Student: The target is a DUF1364 domain-containing protein, or possibly one domain of it, and the binder is a nanobody.

Target sequence: MKIVSKKLRDSARDQDCTLRLDGCRFSPEFTVLCHLPVGMKGVGLKSPDLFAVFGCDHCHAVIDGRAHGHYTEADLLRALAETQMIWVRMGLLKIQGVAA

Starting nanobody: QVQLVESGGGSVQAGGSLRLSCAASGSVSSIEMVGWFRQAPGKEREGVAALDLDEGQPYYANSVKGRFTVSLDNAKNTVYLQMNSLKPEDTALYYCAARLRRKSPSELNRRYTYWGQGTQVTVSA

Folding the sequences together gives this model.
Amino acid sequence: MKIVSKKLRDSARDQDCTLRLDGCRFSPEFTVLCHLPVGMKGVGLKSPDLFAVFGCDHCHAVIDGRAHGHYTEADLLRALAETQMIWVRMGLLKIQGVAA
Amino acid sequence: QVQLVESGGGSVQAGGSLRLSCAASGSVSSIEMVGWFRQAPGKEREGVAALDLDEGQPYYANSVKGRFTVSLDNAKNTVYLQMNSLKPEDTALYYCAARLRRKSPSELNRRYTYWGQGTQVTVSA
């Protein structure tokens, strides 16, 4: 199943980077939706937009392997959890049976 | 409305210390986050440190971790940036900035909207 959402991709605009790796820009104006490097990837395939986080240009480059930097799976899980809670607040992620 | 006034800048030799202050006035109880930013001539403004005032969680740029500490004096409505082991690369105009808690669930933009005028830090070799 492929999850592609322009609303999810646009949701990162002007939001805090949730990765906050060493070298993070701290500036919301650089934030984009960053797909996590998880096992959904195949030849020519990207992770679903649901498995993504808000990342500044530096942090994005680090998790994509385009810049040098250290991160752990715990960093990625924390960032994903924070991003999903923001999506719930925005009304972009809804859990049936849960009051907002 | 929030007003921010930075102070504590100056000149120091490498290895020295300075403490910057960001005194806030106005609707200060509504502030969610205070950030410190800096801009050197010919460079883009970059984040240095930030403090989430609700959770007390500090954040630091990689280049300043272990040398700079951000803190709050709630009684004085003042956020401090303690800068130790200063390097010539830290030379810049330093700004504090604040953002308020969102007024409604529909407010999605989280940019910093209140900015001080800046305080100069100069570190000589």

Where is the site?

Tutor: It centres on the target's loop residues R13 to D16 and R20 to S27, and the helix residues P28 and E29. Charged side chains there surround the nonpolar surfaces of F26 and P28. Numbering runs sequentially along each chain, with no antibody scheme. All structures and binding outcomes here are computed, not measured.

Student: What does Y to E at position 59, in the binder's CDR2, do?

Tutor: It makes a poorer predicted binder, so the starting design remains the incumbent, our best so far. Y59 lies against the target's R20 and F26, whereas the variant cannot be placed reliably. Glutamate could in principle pair with arginine, but a broad ring seems to matter more.

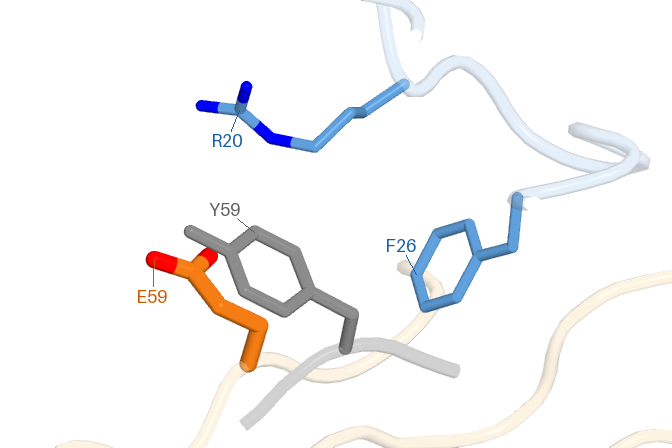
Y to E at binder position 59 near the target's R20 and F26, with the old side chain gray, the new one orange and target residues blue. Each close-up shows one of several predicted models, with close polar atoms joined by dashes; the text counts only contacts that most of the models share.

Student: And L to E at position 108, in CDR3?

Tutor: Predicted affinity increases greatly, and this variant becomes the incumbent. L108 had a backbone hydrogen bond to the target's Q15 and rested on M90. E108 instead sits near the target's D14, a like charge that hardly explains a gain. The pose shifts, though: the binder's F37 now meets F26, and its E46 hydrogen-bonds to the backbone of G23. The binder's R102 also leaves the like-charged R89, while Y59 loses F26. The benefit probably comes from this reseating.

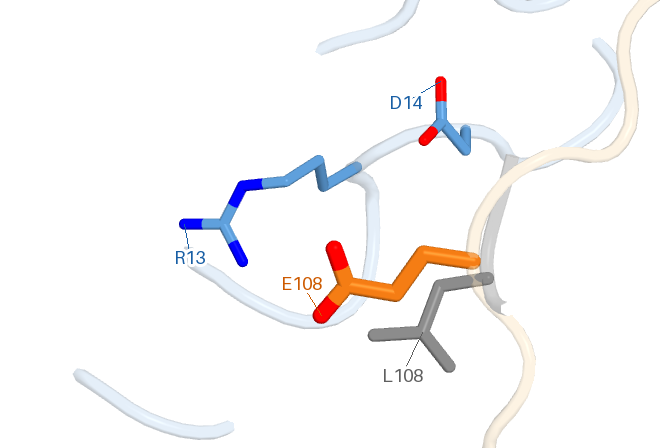
L to E at binder position 108, with the target's R13 and D14.

Student: What about E to Y at position 108?

Tutor: That variant comes out far behind in the prediction. The unfavorable pairing of E108 with the target's D14 is removed, yet no dependable binding arrangement emerges. Perhaps the shifted pose cannot accommodate a large ring here.

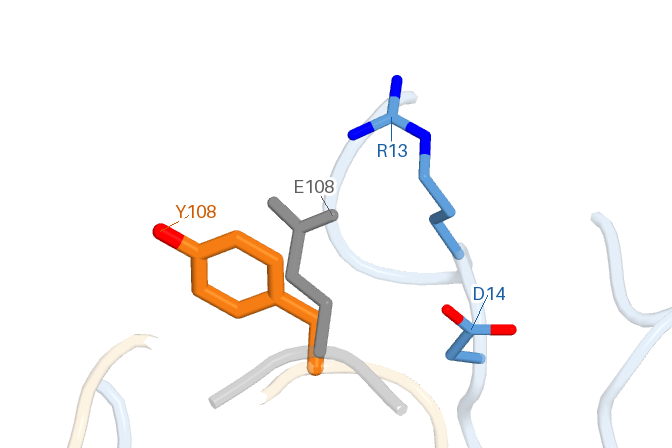
E to Y at binder position 108, beside the target's R13 and D14.

Student: How does R to P at position 102, also in CDR3, fare?

Tutor: It is predicted to destabilize the complex severely. Neither residue keeps a lasting contact with the target. Elsewhere, the binder's E108 gains a salt bridge to R13, and its A50 loses touch with F26. Proline restricts the backbone, so it may reshape the loop and disturb the interface from a distance.

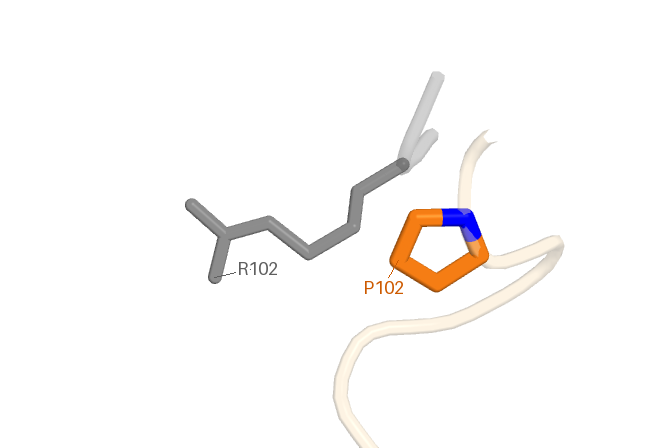
R to P at binder position 102, with no target residue near enough to draw.

Student: Suppose we take E to G at position 108.

Tutor: This is a better predicted binder and takes over as incumbent. The negative charge beside the target's D14 disappears, and G108 only grazes R13, D14 and Q15. Next door, the binder's N109 gains a backbone-to-backbone hydrogen bond with D14 and settles against P28. Glycine's small size and flexibility plausibly let its neighbor approach more closely.

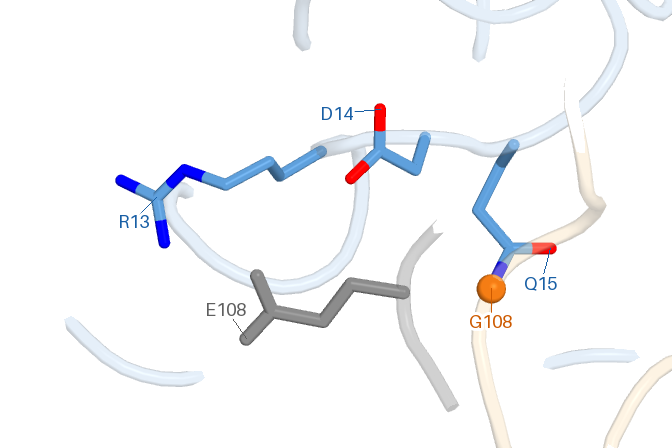
E to G at binder position 108, with the target's R13, D14 and Q15.

Student: What happens with Y to N at position 112, in CDR3?

Tutor: Predicted affinity decreases sharply. Y112 only brushes the target's F26 and S27, yet with asparagine the binder finds no convincing placement. Such light contacts don't explain so large a loss; the ring may help support CDR3 itself.

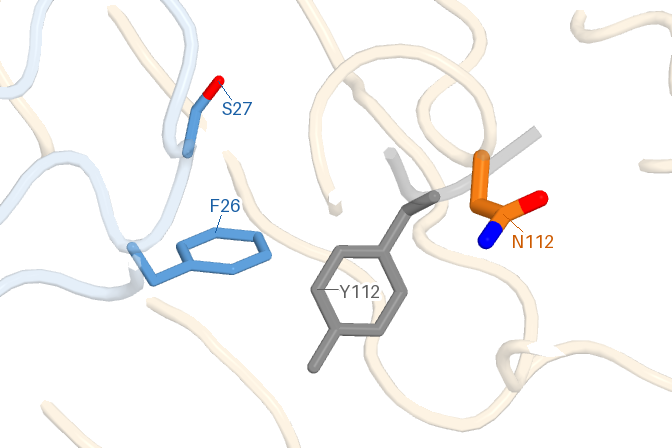
Y to N at binder position 112, near the target's F26 and S27.

Student: And A to Y at position 50, in CDR2?

Tutor: It comes out behind in the prediction. Both A50 and Y50 rest against the target's F26, so the much larger side chain adds no new partner. A methyl group may already fill the available space.

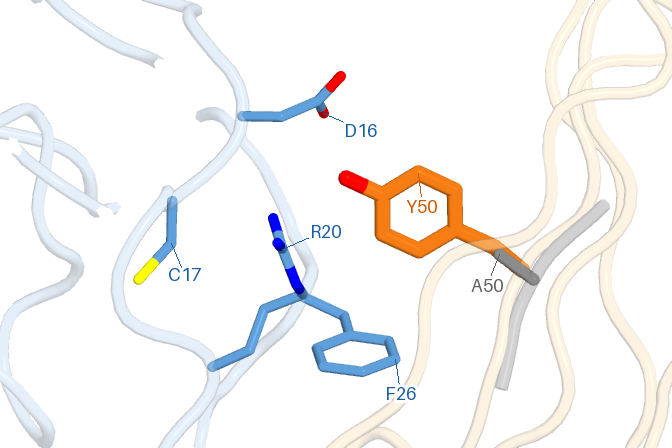
A to Y at binder position 50, with the target's D16, C17, R20 and F26.

Student: What does R to K at position 99, in CDR3, give?

Tutor: A much poorer predicted binder. Lysine keeps the salt bridge that R99 makes with the target's D16, and the binder's R111 even gains one with D14, but N109 comes away from P28. Charge alone is evidently not enough. Arginine's flat guanidinium group offers more hydrogen bonds and may hold the loop in a way lysine cannot.

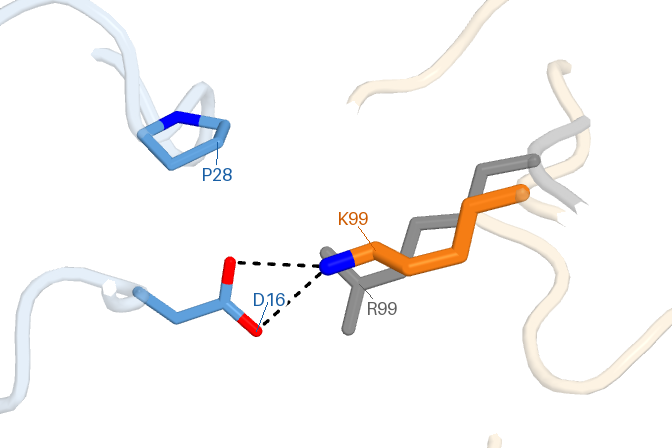
R to K at binder position 99, with the target's D16 and P28.

Student: How about Y to H at position 59?

Tutor: The mutation is predicted to destabilize the complex. Histidine lies against the target's R20 just as tyrosine does, so the partner is unchanged. With glutamate also behind, I infer that tyrosine's larger aromatic face suits this arginine better.

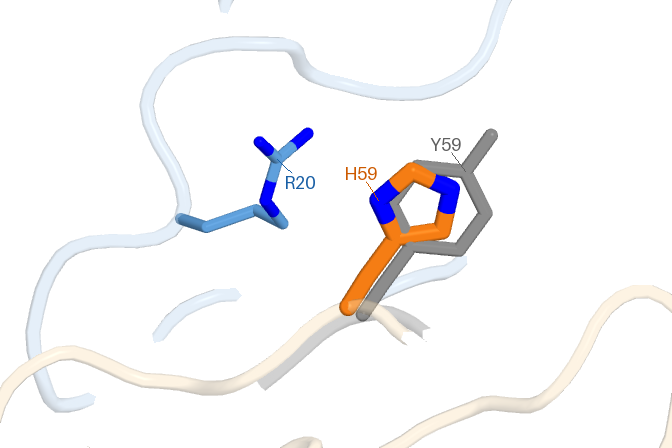
Y to H at binder position 59, beside the target's R20.

Student: And Y to R at position 112?

Tutor: The variant falls far behind the incumbent in the prediction. Tyrosine's glancing contact with the target's F26 and S27 gives way to a complex with no well-defined arrangement. Since asparagine behaves similarly, length and hydrogen-bonding ability seem unable to replace the ring.

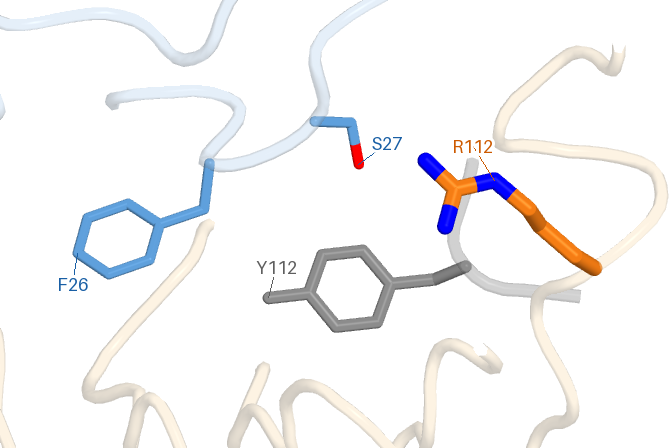
Y to R at binder position 112, near the target's F26 and S27.

Student: What comes of G to S at position 108?

Tutor: Predicted affinity decreases. Glycine skims the target's R13, D14 and Q15, while serine skims only D14. Even a small side chain carries a cost, which suggests a need for close approach or for a backbone shape that glycine adopts most easily.

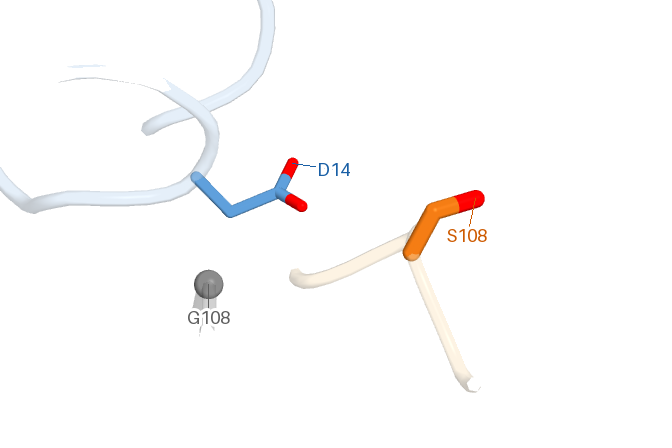
G to S at binder position 108, beside the target's D14.

Student: What about R to Y at position 99?

Tutor: It is predicted to destabilize the complex strongly. The salt bridge to the target's D16 is gone, and tyrosine leans on P28 instead. The binder's N109 loses both P28 and its backbone bond to D14. New contacts, including a salt bridge from the binder's R102 to D14, apparently don't compensate. Both replacements of R99 take N109 off P28, hinting that this arginine organizes the loop.

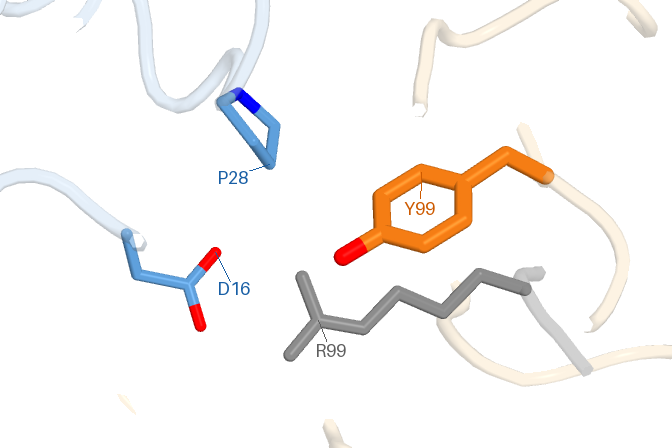
R to Y at binder position 99, with the target's D16 and P28.

Student: And Y to F at position 112?

Tutor: That is a poorer predicted binder, though the loss is smaller than with asparagine or arginine. Phenylalanine still grazes the target's F26 but no longer reaches S27. The ring seems to do much of the work, with the hydroxyl adding something further.

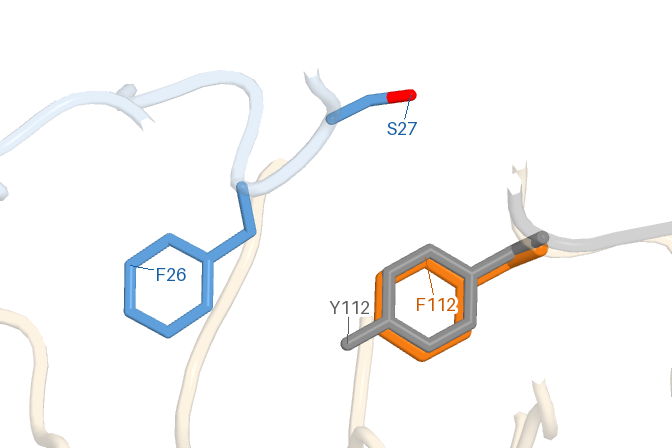
Y to F at binder position 112, near the target's F26 and S27.

Student: How does R to K at position 110, in CDR3, compare?

Tutor: Predicted affinity is essentially unchanged, and the incumbent stays. Either side chain makes only slight contact with the target's P28. The swap that is so costly at position 99 is tolerated here, presumably because little depends on arginine's particular shape.

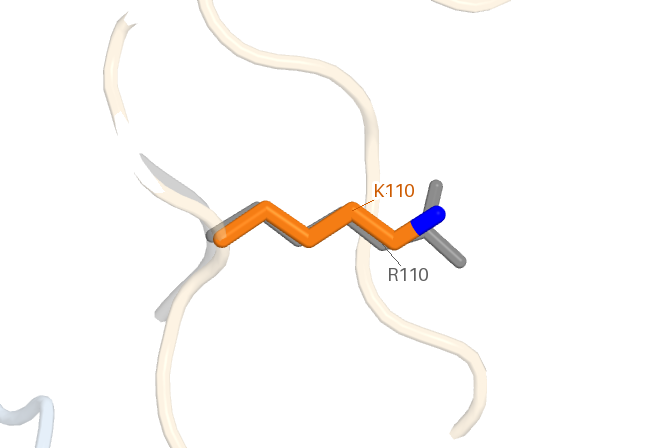
R to K at binder position 110, with no target residue close enough to draw.

Student: What does N to F at position 109, in CDR3, do?

Tutor: It is predicted to stabilize the complex, making this variant the incumbent. The backbone bond with the target's D14 survives. Asparagine's hydrogen bond to the backbone of D16 is lost, but phenylalanine lies against Q15 and D16 as well as P28. That broader packing probably outweighs the lost bond: a flat ring suits proline and can also cover the carbon portions of polar residues.

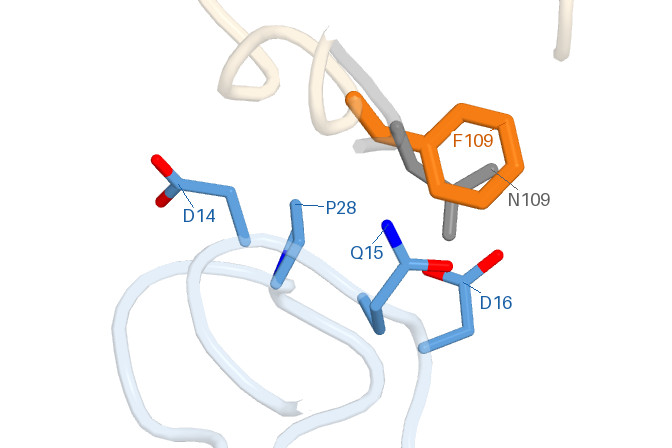
N to F at binder position 109, with the target's D14, Q15, D16 and P28.

Student: And F to M at position 109?

Tutor: The prediction puts it far behind. Methionine touches the target's D14 and E29, giving up the backbone bond and the packing on Q15, D16 and P28. The binder's R102 and R110 pick up contacts with D14, while Y112 loses its contact with P28. Being hydrophobic seems insufficient, as the flexible chain does not hold the ring's place.

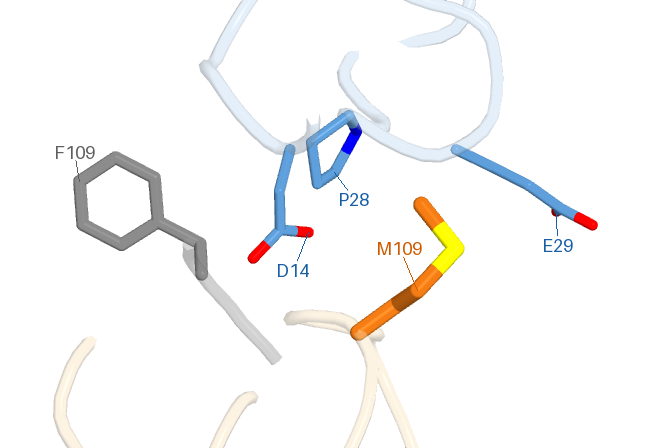
F to M at binder position 109, with the target's D14, P28 and E29.

Student: Which design is best overall?

Tutor: The one carrying L to G at position 108, reached by way of glutamate, and N to F at position 109. It is a far better predicted binder than the starting design, and its modelled interface is confident.

Final nanobody: QVQLVESGGGSVQAGGSLRLSCAASGSVSSIEMVGWFRQAPGKEREGVAALDLDEGQPYYANSVKGRFTVSLDNAKNTVYLQMNSLKPEDTALYYCAARLRRKSPSEGFRRYTYWGQGTQVTVSA

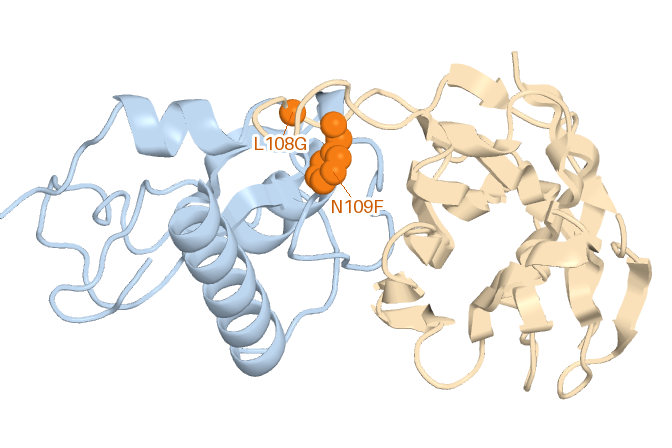
The whole final complex, with the target pale blue, the binder pale orange and side chains that differ from the start as orange spheres.

Student: So what does this target want from a binder?

Tutor: In CDR3, the predictions favor arginine at 99 to pair with the target's D16, glycine at 108, and phenylalanine at 109 to cover Q15, D16 and P28 while its backbone bonds to D14. They also favor tyrosine at 112, which rests on P28 in the final design. Position 110 accepts arginine or lysine. In CDR2, they favor a small alanine at 50 against F26 and tyrosine at 59 against R20.

The framework carries much of the modelled interface too, although no variant tests it. The binder's F37 and A61 flank the target's F26, and its E44 forms a salt bridge with R25. Its E46, G47, N62 and S63 hydrogen-bond to the target's loop at G23, C24, R20 and D22, respectively.

The predictions argue against bulk at 50 or 108, proline at 102, methionine at 109, and giving up R99 or either of those tyrosines. At positions 59, 99 and 112, even a chemically similar replacement lowers predicted affinity.